# A nanobody against Brachyspira O-linked GlcNAc transferase

The binder covered a mostly helical surface on O-linked GlcNAc transferase from Brachyspira, represented here by what may be a single domain. The surface mixed aromatic and aliphatic side chains with amides and charged groups, and took in several neighboring loop residues. The binder was a nanobody of 126 residues. All structures and outcomes below came from computation, and none from experiment.

Target sequence: MISEENKYFYSALSNIQNKKYDEAIGDLLKVIEIDNDNLDAYHNLARVYYEIKDYDKAIETYNKSIEIYPHDSDTYYYRAEVYMAKKDYDKAIEDLEKAIVKNKAYSDAYYLMSVAYRKKRNIKKLLNI

Starting nanobody: QVQLVESGGGLVQAGDSLRLSCAASGRSDNAVAMGWFRQALGKEREFVAVIELESGSTYYTDSVKGRFTISRDNAKNTVYLQMNSLKPEDTAVYYCARIEMLRLSSGVYQLKDFYWGQGTQVTVSS

Predicted structure:
């Protein structure tokens, strides 16, 4: 049996590769309309929103993924990357701590958390606090 | 490094059949699917067919369903596209694709890389 959402999913991947982001978003939203628990679609959609710098939608999309499956260390890591791009270092650190609790060997999460702490400290210096 | 070698294109008449093949070199644990995309003159590259390497599941764009069949060699990184009942609107450069995904700890697939072959021309005259 051929699943209709998978033709849209593979079309979306091609559109991502070709940097046709509006088309990829449309395809991924069709996947979600057909199967609203499709974690593959949510994660790829969030990455597209991140690439086009729509950070609010990237976060909303990762929030949906976490609602469906809250135990994935990688999801918290990727949402933290979006918070870093937004310069919301407190929320980035919070997510990176969750990623590390779920995977204590997550080297990239430790590194990104160290960057977030340095950025936070530098902001305090600029505000003379 | 992944390399994709396509063959089997050509000039045929409407109603004819062609069989495309694509051999992938370089094994990767991240490879999840291989497939075919096509690009007609003046148009964007579009999805045609894909086969998932682990499950063997196949998916097709609507315009080729029932006419084209994607398949693979059990022992090789080779996929085939059997194209039956060809129409002039099937005229395009056909690209083999190998799709690599990161598998997150939840089992979720996130696009990692998407490799293209050089393409093979299929021309269907009326």
């Amino acid at each position: 049996m051929i699943s209709e959402e998978n033709k849209y999913f593979y079309s979306a991947l091609s559109n991502i590769q070709n940097k046709k982001y509006d088309e990829a978003i449309g395809d991924l939203l069709k996947v979600i309309e057909i199967d609203n628990d499709n974690l593959d679609a949510y994660h790829n959609l969030a990455r597209v929103y991140y690439e086009i710098k729509d950070y609010d939608k990237a976060i909303e999309t990762y929030n949906k993924s976490i609602e469906i499956y809250p135990h994935d260390s990688d999801t918290y890591y990727y949402r933290a990357e979006v918070y870093m791009a937004k310069k919301d270092y407190d929320k980035a650190i919070e997510d990176l701590e969750k990623a590390i609790v779920k995977n204590k060997a997550y080297s990239d999460a430790y590194y990104l958390m160290s960057v977030a702490y340095r950025k936070k400290r530098n902001i305090k210096k600029l505000l003379n606090i | 490094q992944v390399q994709l070698v396509e063959s089997g294109g050509g000039l045929v008449q409407a109603g004819d059949s062609l069989r495309l093949s694509c051999a992938a070199s370089g094994r990767s644990d991240n490879a999840v699917a291989m497939g075919w995309f096509r690009q007609a003159l003046g148009k964007e590259r579009e999805f045609v067919a894909v086969i998932e390497l682990e499950s063997g599941s196949t998916y097709y764009t609507d315009s080729v369903k029932g006419r084209f069949t994607i398949s693979r060699d059990n022992a090789k990184n080779t996929v085939y596209l059997q194209m039956n009942s060809l129409k002039p609107e099937d005229t395009a450069v056909y690209y083999c694709a190998r799709i690599e995904m990161l598998r997150l700890s939840s089992g979720v697939y996130q696009l990692k890389d998407f490799y293209w072959g050089q393409g093979t021309q299929v021309t269907v005259s009326s």

Residues are numbered sequentially along each chain, without an antibody numbering scheme. In the starting model, the binder's framework and CDR2 gathered around target K7 and Y10. Its CDR3 stretched from target L13 and Q17, past H43 and N44, to D72, D74 and Y78. Each round made substitutions in the template, meaning the best design up to that point, and was judged against it.

## Round 1: Y59→N + S105→I

Binder Y59, in CDR2, lay against target N6 and Y10. Binder S105, in CDR3, hydrogen-bonded to target D72 and, through its backbone, to D74. Predicted binding was reduced after the pair of substitutions, and the template stayed as it was.

The new asparagine reached only target N6, and binder E52 lost its hydrogen bond to target Y10. The isoleucine kept the backbone bond and touched target N103, but had no hydroxyl to offer D72. Either the thinner cover on Y10 or the missing bond to D72 could have been responsible.

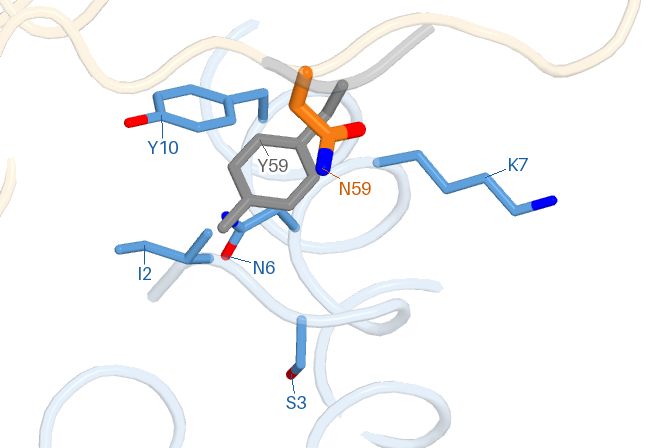
Y59→N near target I2, S3, N6, K7 and Y10, with the old side chain gray, the new one orange and target residues blue. Only one of the repeated predictions is pictured each time, with dashes for its possible hydrogen bonds; some don't hold up in repeat predictions, and the text doesn't count them.

## Round 2: M101→V

Binder M101, in CDR3, rested on the hydrophobic target residues F9 and L13. With valine there, the nanobody was predicted to be a poorer binder than the template, and the substitution was dropped.

Valine made no consistent contact with the target. Binder F47, Y59 and L111 picked up contacts with target S11, I2 and Q17, respectively, while binder F114 lost its backbone hydrogen bond to Q17. The short, branched side chain may have both fallen short of the target and shifted the loop.

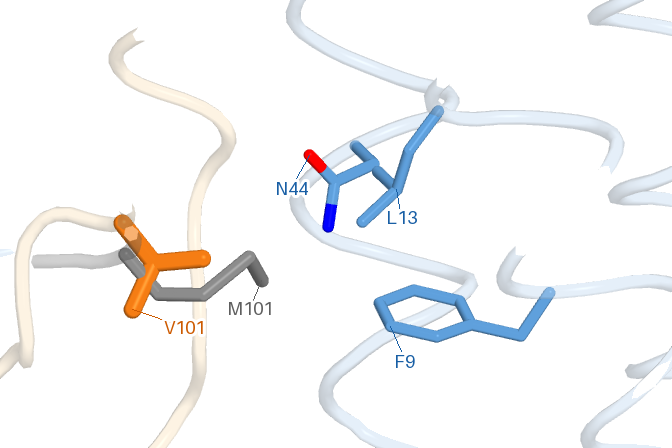
M101→V with target F9, L13 and N44.

## Round 3: L104→V

Binder L104, in CDR3, nestled among target H43, D74 and Y78. Given valine at this position, modelled binding dropped sharply, so leucine was retained.

The variant could not be placed reliably on the target, leaving no new contacts to examine. Valine is a carbon shorter and branches next to the backbone, so it plausibly failed to fill the space between the histidine and tyrosine rings.

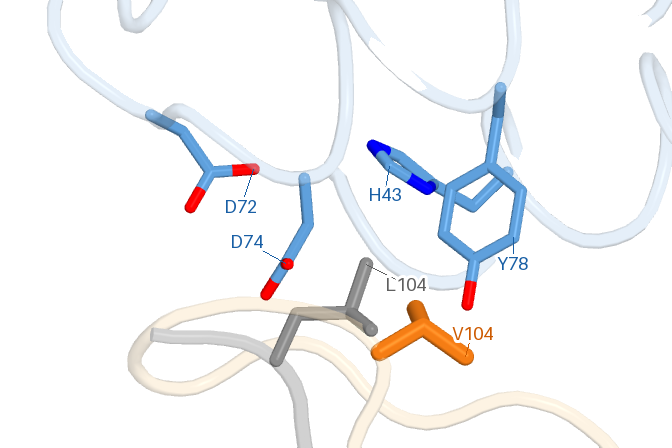
L104→V with target H43, D72, D74 and Y78.

## Round 4: Y109→L

Binder Y109, in CDR3, used its backbone to hydrogen-bond with target D40 and N44. Predicted binding improved after Y109→L, and this design became the template.

Leucine made the same backbone bonds and added no contact, so the contacts did not explain the gain. It may simply have suited the local shape of the loop better than the aromatic ring did.

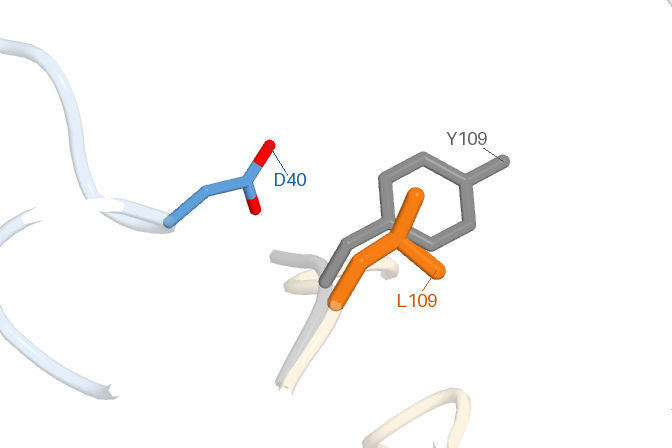
Y109→L beside target D40.

## Round 5: L104→P

In the new template, binder L104 still sat against target H43, D74 and Y78. Proline here gave what was expected to be a far poorer binder, and it was not kept.

No dependable model of the complex emerged. Proline restricts the backbone and, like valine, lacks leucine's reach. The two results together suggested that this site needed a side chain long enough to settle against the target's rings.

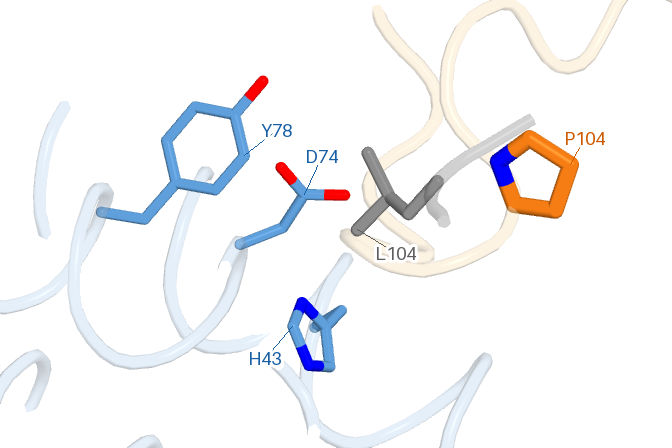
L104→P laid onto the earlier design's pose, with target H43, D74 and Y78.

## Round 6: F114→E

Binder F114, late in CDR3, covered target L13, S14 and Q17 and formed a backbone hydrogen bond to Q17. With glutamate in its place, computed binding fell steeply, and the template was unchanged.

The variant's position on the target was uncertain. A carboxylate is costly to bury beside a leucine, and it probably could not replace the broad nonpolar face that phenylalanine presented to this helix.

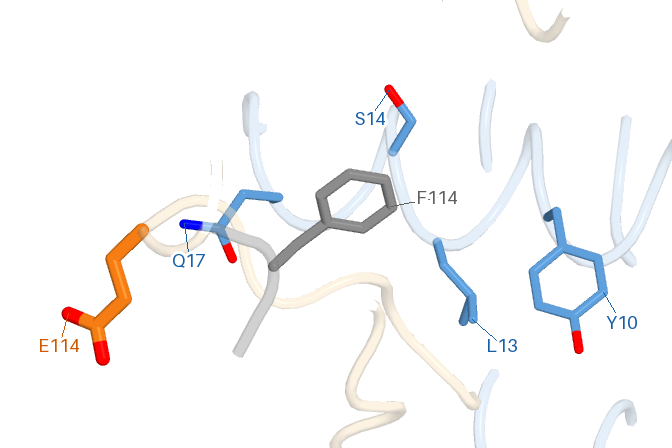
F114→E superimposed on the earlier design's pose, with target Y10, L13, S14 and Q17.

## Round 7: S105→F + S106→T

In this template, binder S105 hydrogen-bonded to target D72 and D74, with a backbone bond to D74 as well. Its CDR3 neighbor S106 touched target Y69 and D72 and hydrogen-bonded to the latter. Predicted binding was greatly reduced after the double substitution, which was discarded.

No trustworthy bound arrangement was found. Small hydroxyl side chains suit a cluster of aspartates; phenylalanine removed a hydroxyl and added bulk, while threonine kept its hydroxyl but added a branch. The loss at 105 would be consistent with round 1, although neither round isolated that position.

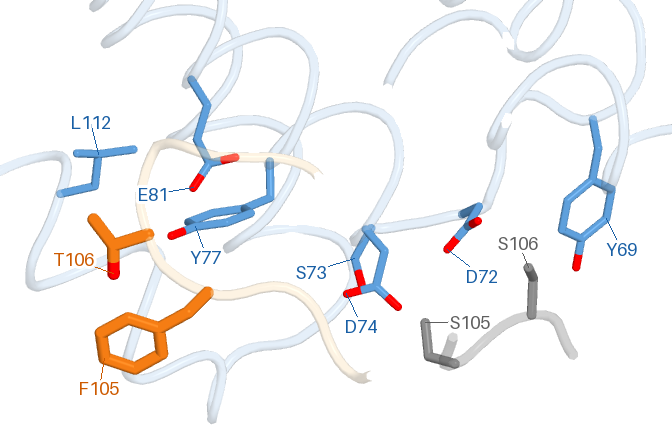
S105→F + S106→T laid onto the earlier design's pose, with target Y69, D72, S73, D74, Y77, E81 and L112.

## Round 8: G107→Y

Binder G107, in CDR3, only grazed target D40. The tyrosine variant was predicted to bind far more weakly than the template, so glycine stayed.

The prediction did not settle on a reliable complex. Glycine fits tight spaces and adopts backbone angles that other residues resist, so the large ring could have crowded the target or bent the loop out of shape.

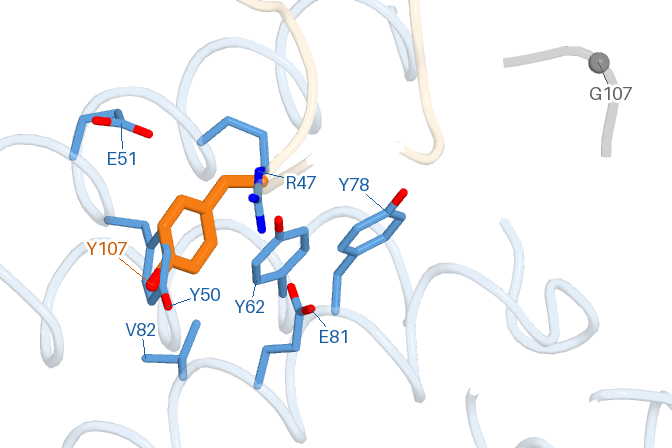
G107→Y placed on the earlier design's pose, with target R47, Y50, E51, Y62, Y78, E81 and V82.

## Round 9: G107→S

The same binder glycine, with its faint contact to target D40, was next replaced by serine. Modelled binding dropped heavily, and this substitution was also set aside.

Again the nanobody had no well-defined placement. Since even a small side chain was costly, the size of tyrosine was unlikely to be the whole explanation. The loop probably needed glycine's backbone freedom, or had almost no room at this point.

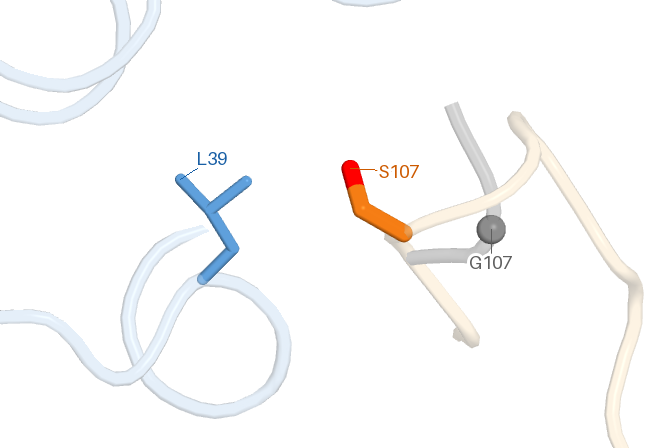
G107→S near target L39.

## Round 10: Y59→E + L109→I

Binder Y59 now contacted target S3 and N6, while binder L109 held the backbone bonds to target D40 and N44. After both substitutions, predicted binding was much reduced, and neither was carried forward.

There was no credible complex from which to read contacts. Glutamate traded an aromatic surface for a charge, and isoleucine moved a branch next to a stretch of backbone that bonded to the target. Either could have caused the loss.

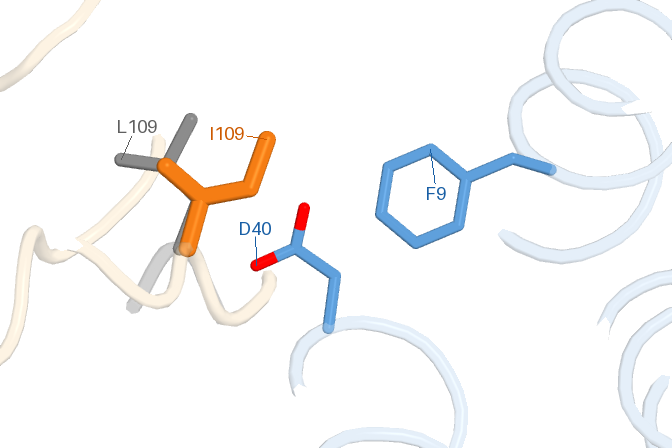
L109→I, one substitution of the pair, with target F9 and D40.

## Round 11: F114→N

Binder F114 lay across target L13, S14 and Q17, with its backbone bonded to Q17. Asparagine there made for a much poorer binder in the prediction, and phenylalanine was kept.

The binding mode could not be determined with confidence. Asparagine is neutral, so glutamate's charge was probably not the only problem in round 6. Both polar replacements gave up the hydrophobic ring, which was the likelier common cause.

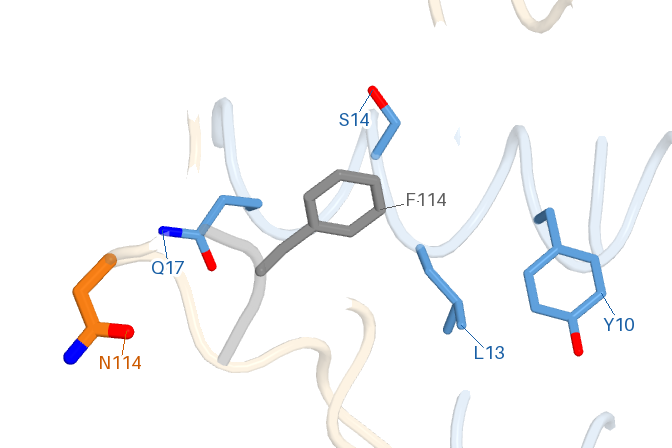
F114→N laid onto the earlier design's pose, with target Y10, L13, S14 and Q17.

## Round 12: L109→D

Binder L109 engaged target D40 and N44 through backbone hydrogen bonds. Given aspartate at this position, computed binding dropped a long way, and the template remained in place.

The backbone bonds survived, but the new carboxylate sat close to target D40, and repulsion between them was the likely penalty. Contacts also shifted elsewhere. Target Y10 lost binder A33 and gained F37, while target S3 lost binder Y59 and gained a hydrogen bond from the backbone of binder Y60.

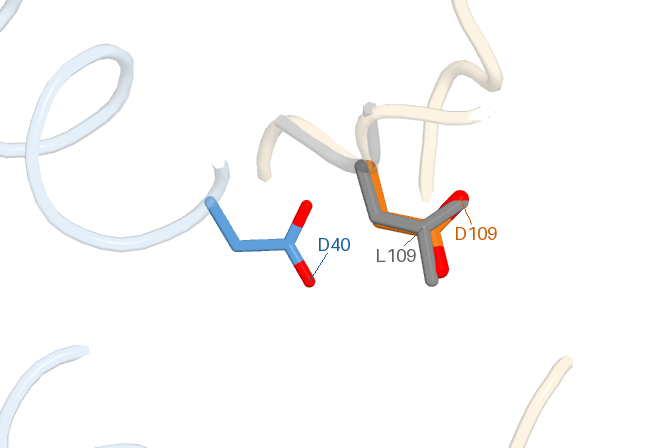
L109→D beside target D40.

## Round 13: A31→P + V108→T

Binder A31, in CDR1, had no persistent contact with the target, and binder V108, in CDR3, leaned on target L39 and H43. Predicted binding improved after the two substitutions, and both entered the template.

Proline stayed clear of the target, and threonine kept valine's contacts. Hydrogen bonds appeared from binder S105 to the backbone of target S73, from binder Q110 to target Y78, and from binder W116 to target N18. Binder M101 lost touch with target F9 and L13, so those contacts were apparently dispensable in this setting.

Proline may have stiffened CDR1, or threonine, similar to valine in shape but more polar, may have adjusted the seating of CDR3. Neither was tested alone.

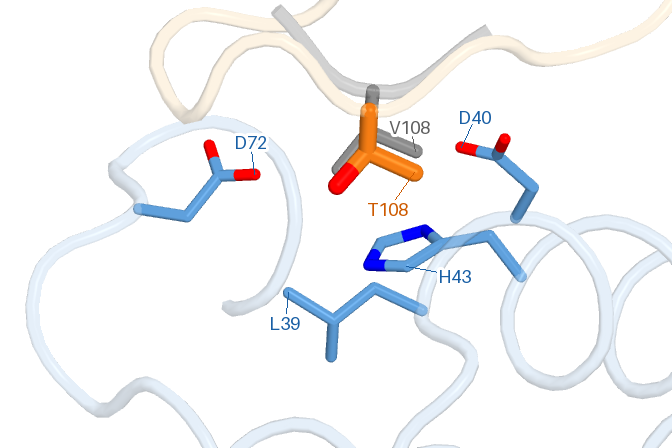
V108→T, one substitution of the pair, with target L39, D40, H43 and D72.

## Round 14: Q110→I

Binder Q110, in CDR3, touched target R47 and Y78 and hydrogen-bonded to Y78. With isoleucine there, the nanobody was predicted to be a better binder than the template, which it replaced.

Isoleucine fitted against target H43, N44 and Y78. The glutamine's hydrogen bond and its contact with R47 disappeared, as did the bond from binder S105 to target S73. A compact nonpolar side chain, meeting the same rings as binder L104, probably contributed more than those polar interactions had.

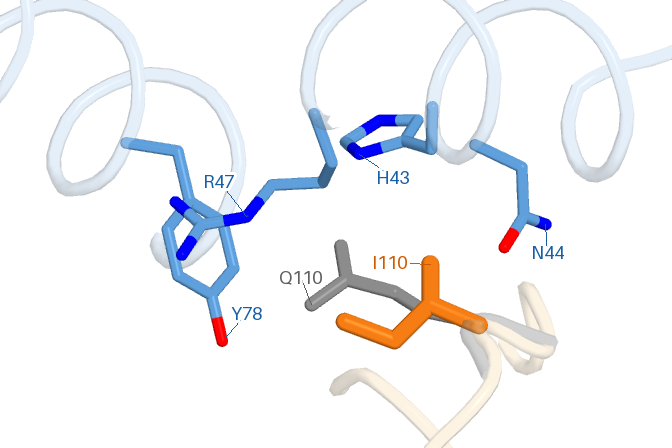
Q110→I with target H43, N44, R47 and Y78.

## Round 15: L109→W + F114→Y

Binder L109 still bonded through its backbone to target D40 and N44, and binder F114 still covered target L13, S14 and Q17, with a backbone bond to Q17. Given both substitutions, modelled binding fell sharply, and the pair was rejected.

No reliable complex was obtained. Tryptophan may have been too bulky at 109, or tyrosine's hydroxyl may have been hard to accommodate at 114. The two effects could not be separated.

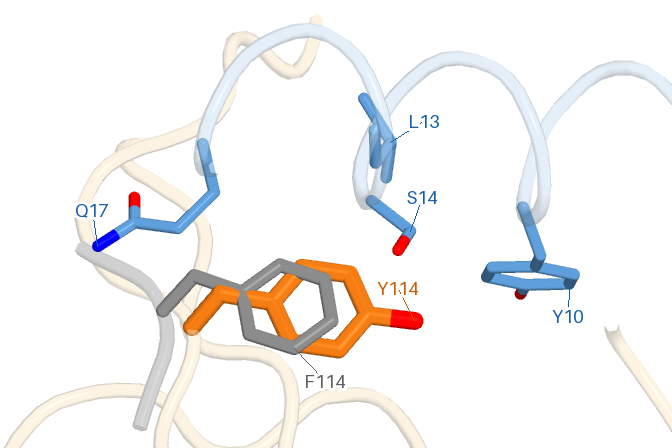
F114→Y, one substitution of the pair, with target Y10, L13, S14 and Q17.

## The final design

The best design was the template from round 14, carrying A31→P + V108→T + Y109→L + Q110→I. It was predicted to bind far better than the starting nanobody, and its interface was modelled with confidence.

Final nanobody: QVQLVESGGGLVQAGDSLRLSCAASGRSDNPVAMGWFRQALGKEREFVAVIELESGSTYYTDSVKGRFTISRDNAKNTVYLQMNSLKPEDTAVYYCARIEMLRLSSGTLILKDFYWGQGTQVTVSS

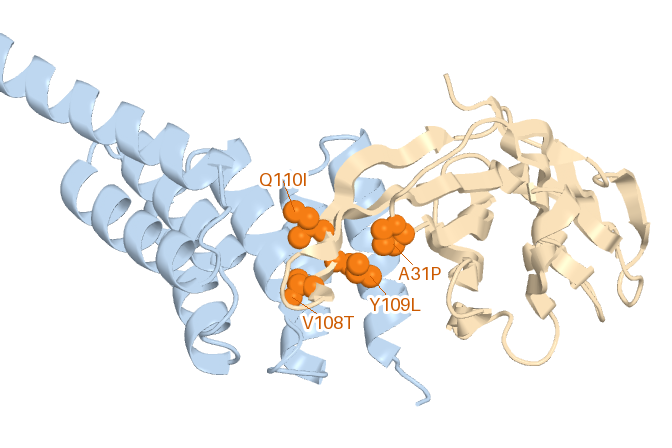
The whole final complex, with the target pale blue, the binder pale orange and the side chains that differ from the start as orange spheres.

## What this target wants from a binder

The predictions favored a CDR3 with well-fitted hydrophobic side chains at two sites. Binder L104 and I110 met target H43 and Y78, and binder F114, alongside L111, covered the helix around target L13. Valine or proline at 104, and glutamate or asparagine at 114, brought large predicted losses. Shortening binder M101 to valine was also unfavorable, although the methionine's own contacts were absent from the final model.

Between those sites, the predictions favored glycine at binder 107 and leucine at 109, whose backbone bonded to target D40 and N44. Even serine at 107 was a choice to avoid, as was a negative charge at 109. The serines at binder 105 and 106 suited target D72 and D74, and P31 and T108 were favorable together, but all of this evidence came from paired substitutions.

Outside CDR3, the final model surrounded target Y10 with binder A33, F47, V50, E52 and Y59, helped by I99 from CDR3. Salt bridges joined binder E44 to target K20 and binder D62 to target K7, though D62 also lay near the like charge of target E4. Of these binder residues only Y59 was varied, and never alone, so their individual importance remained untested.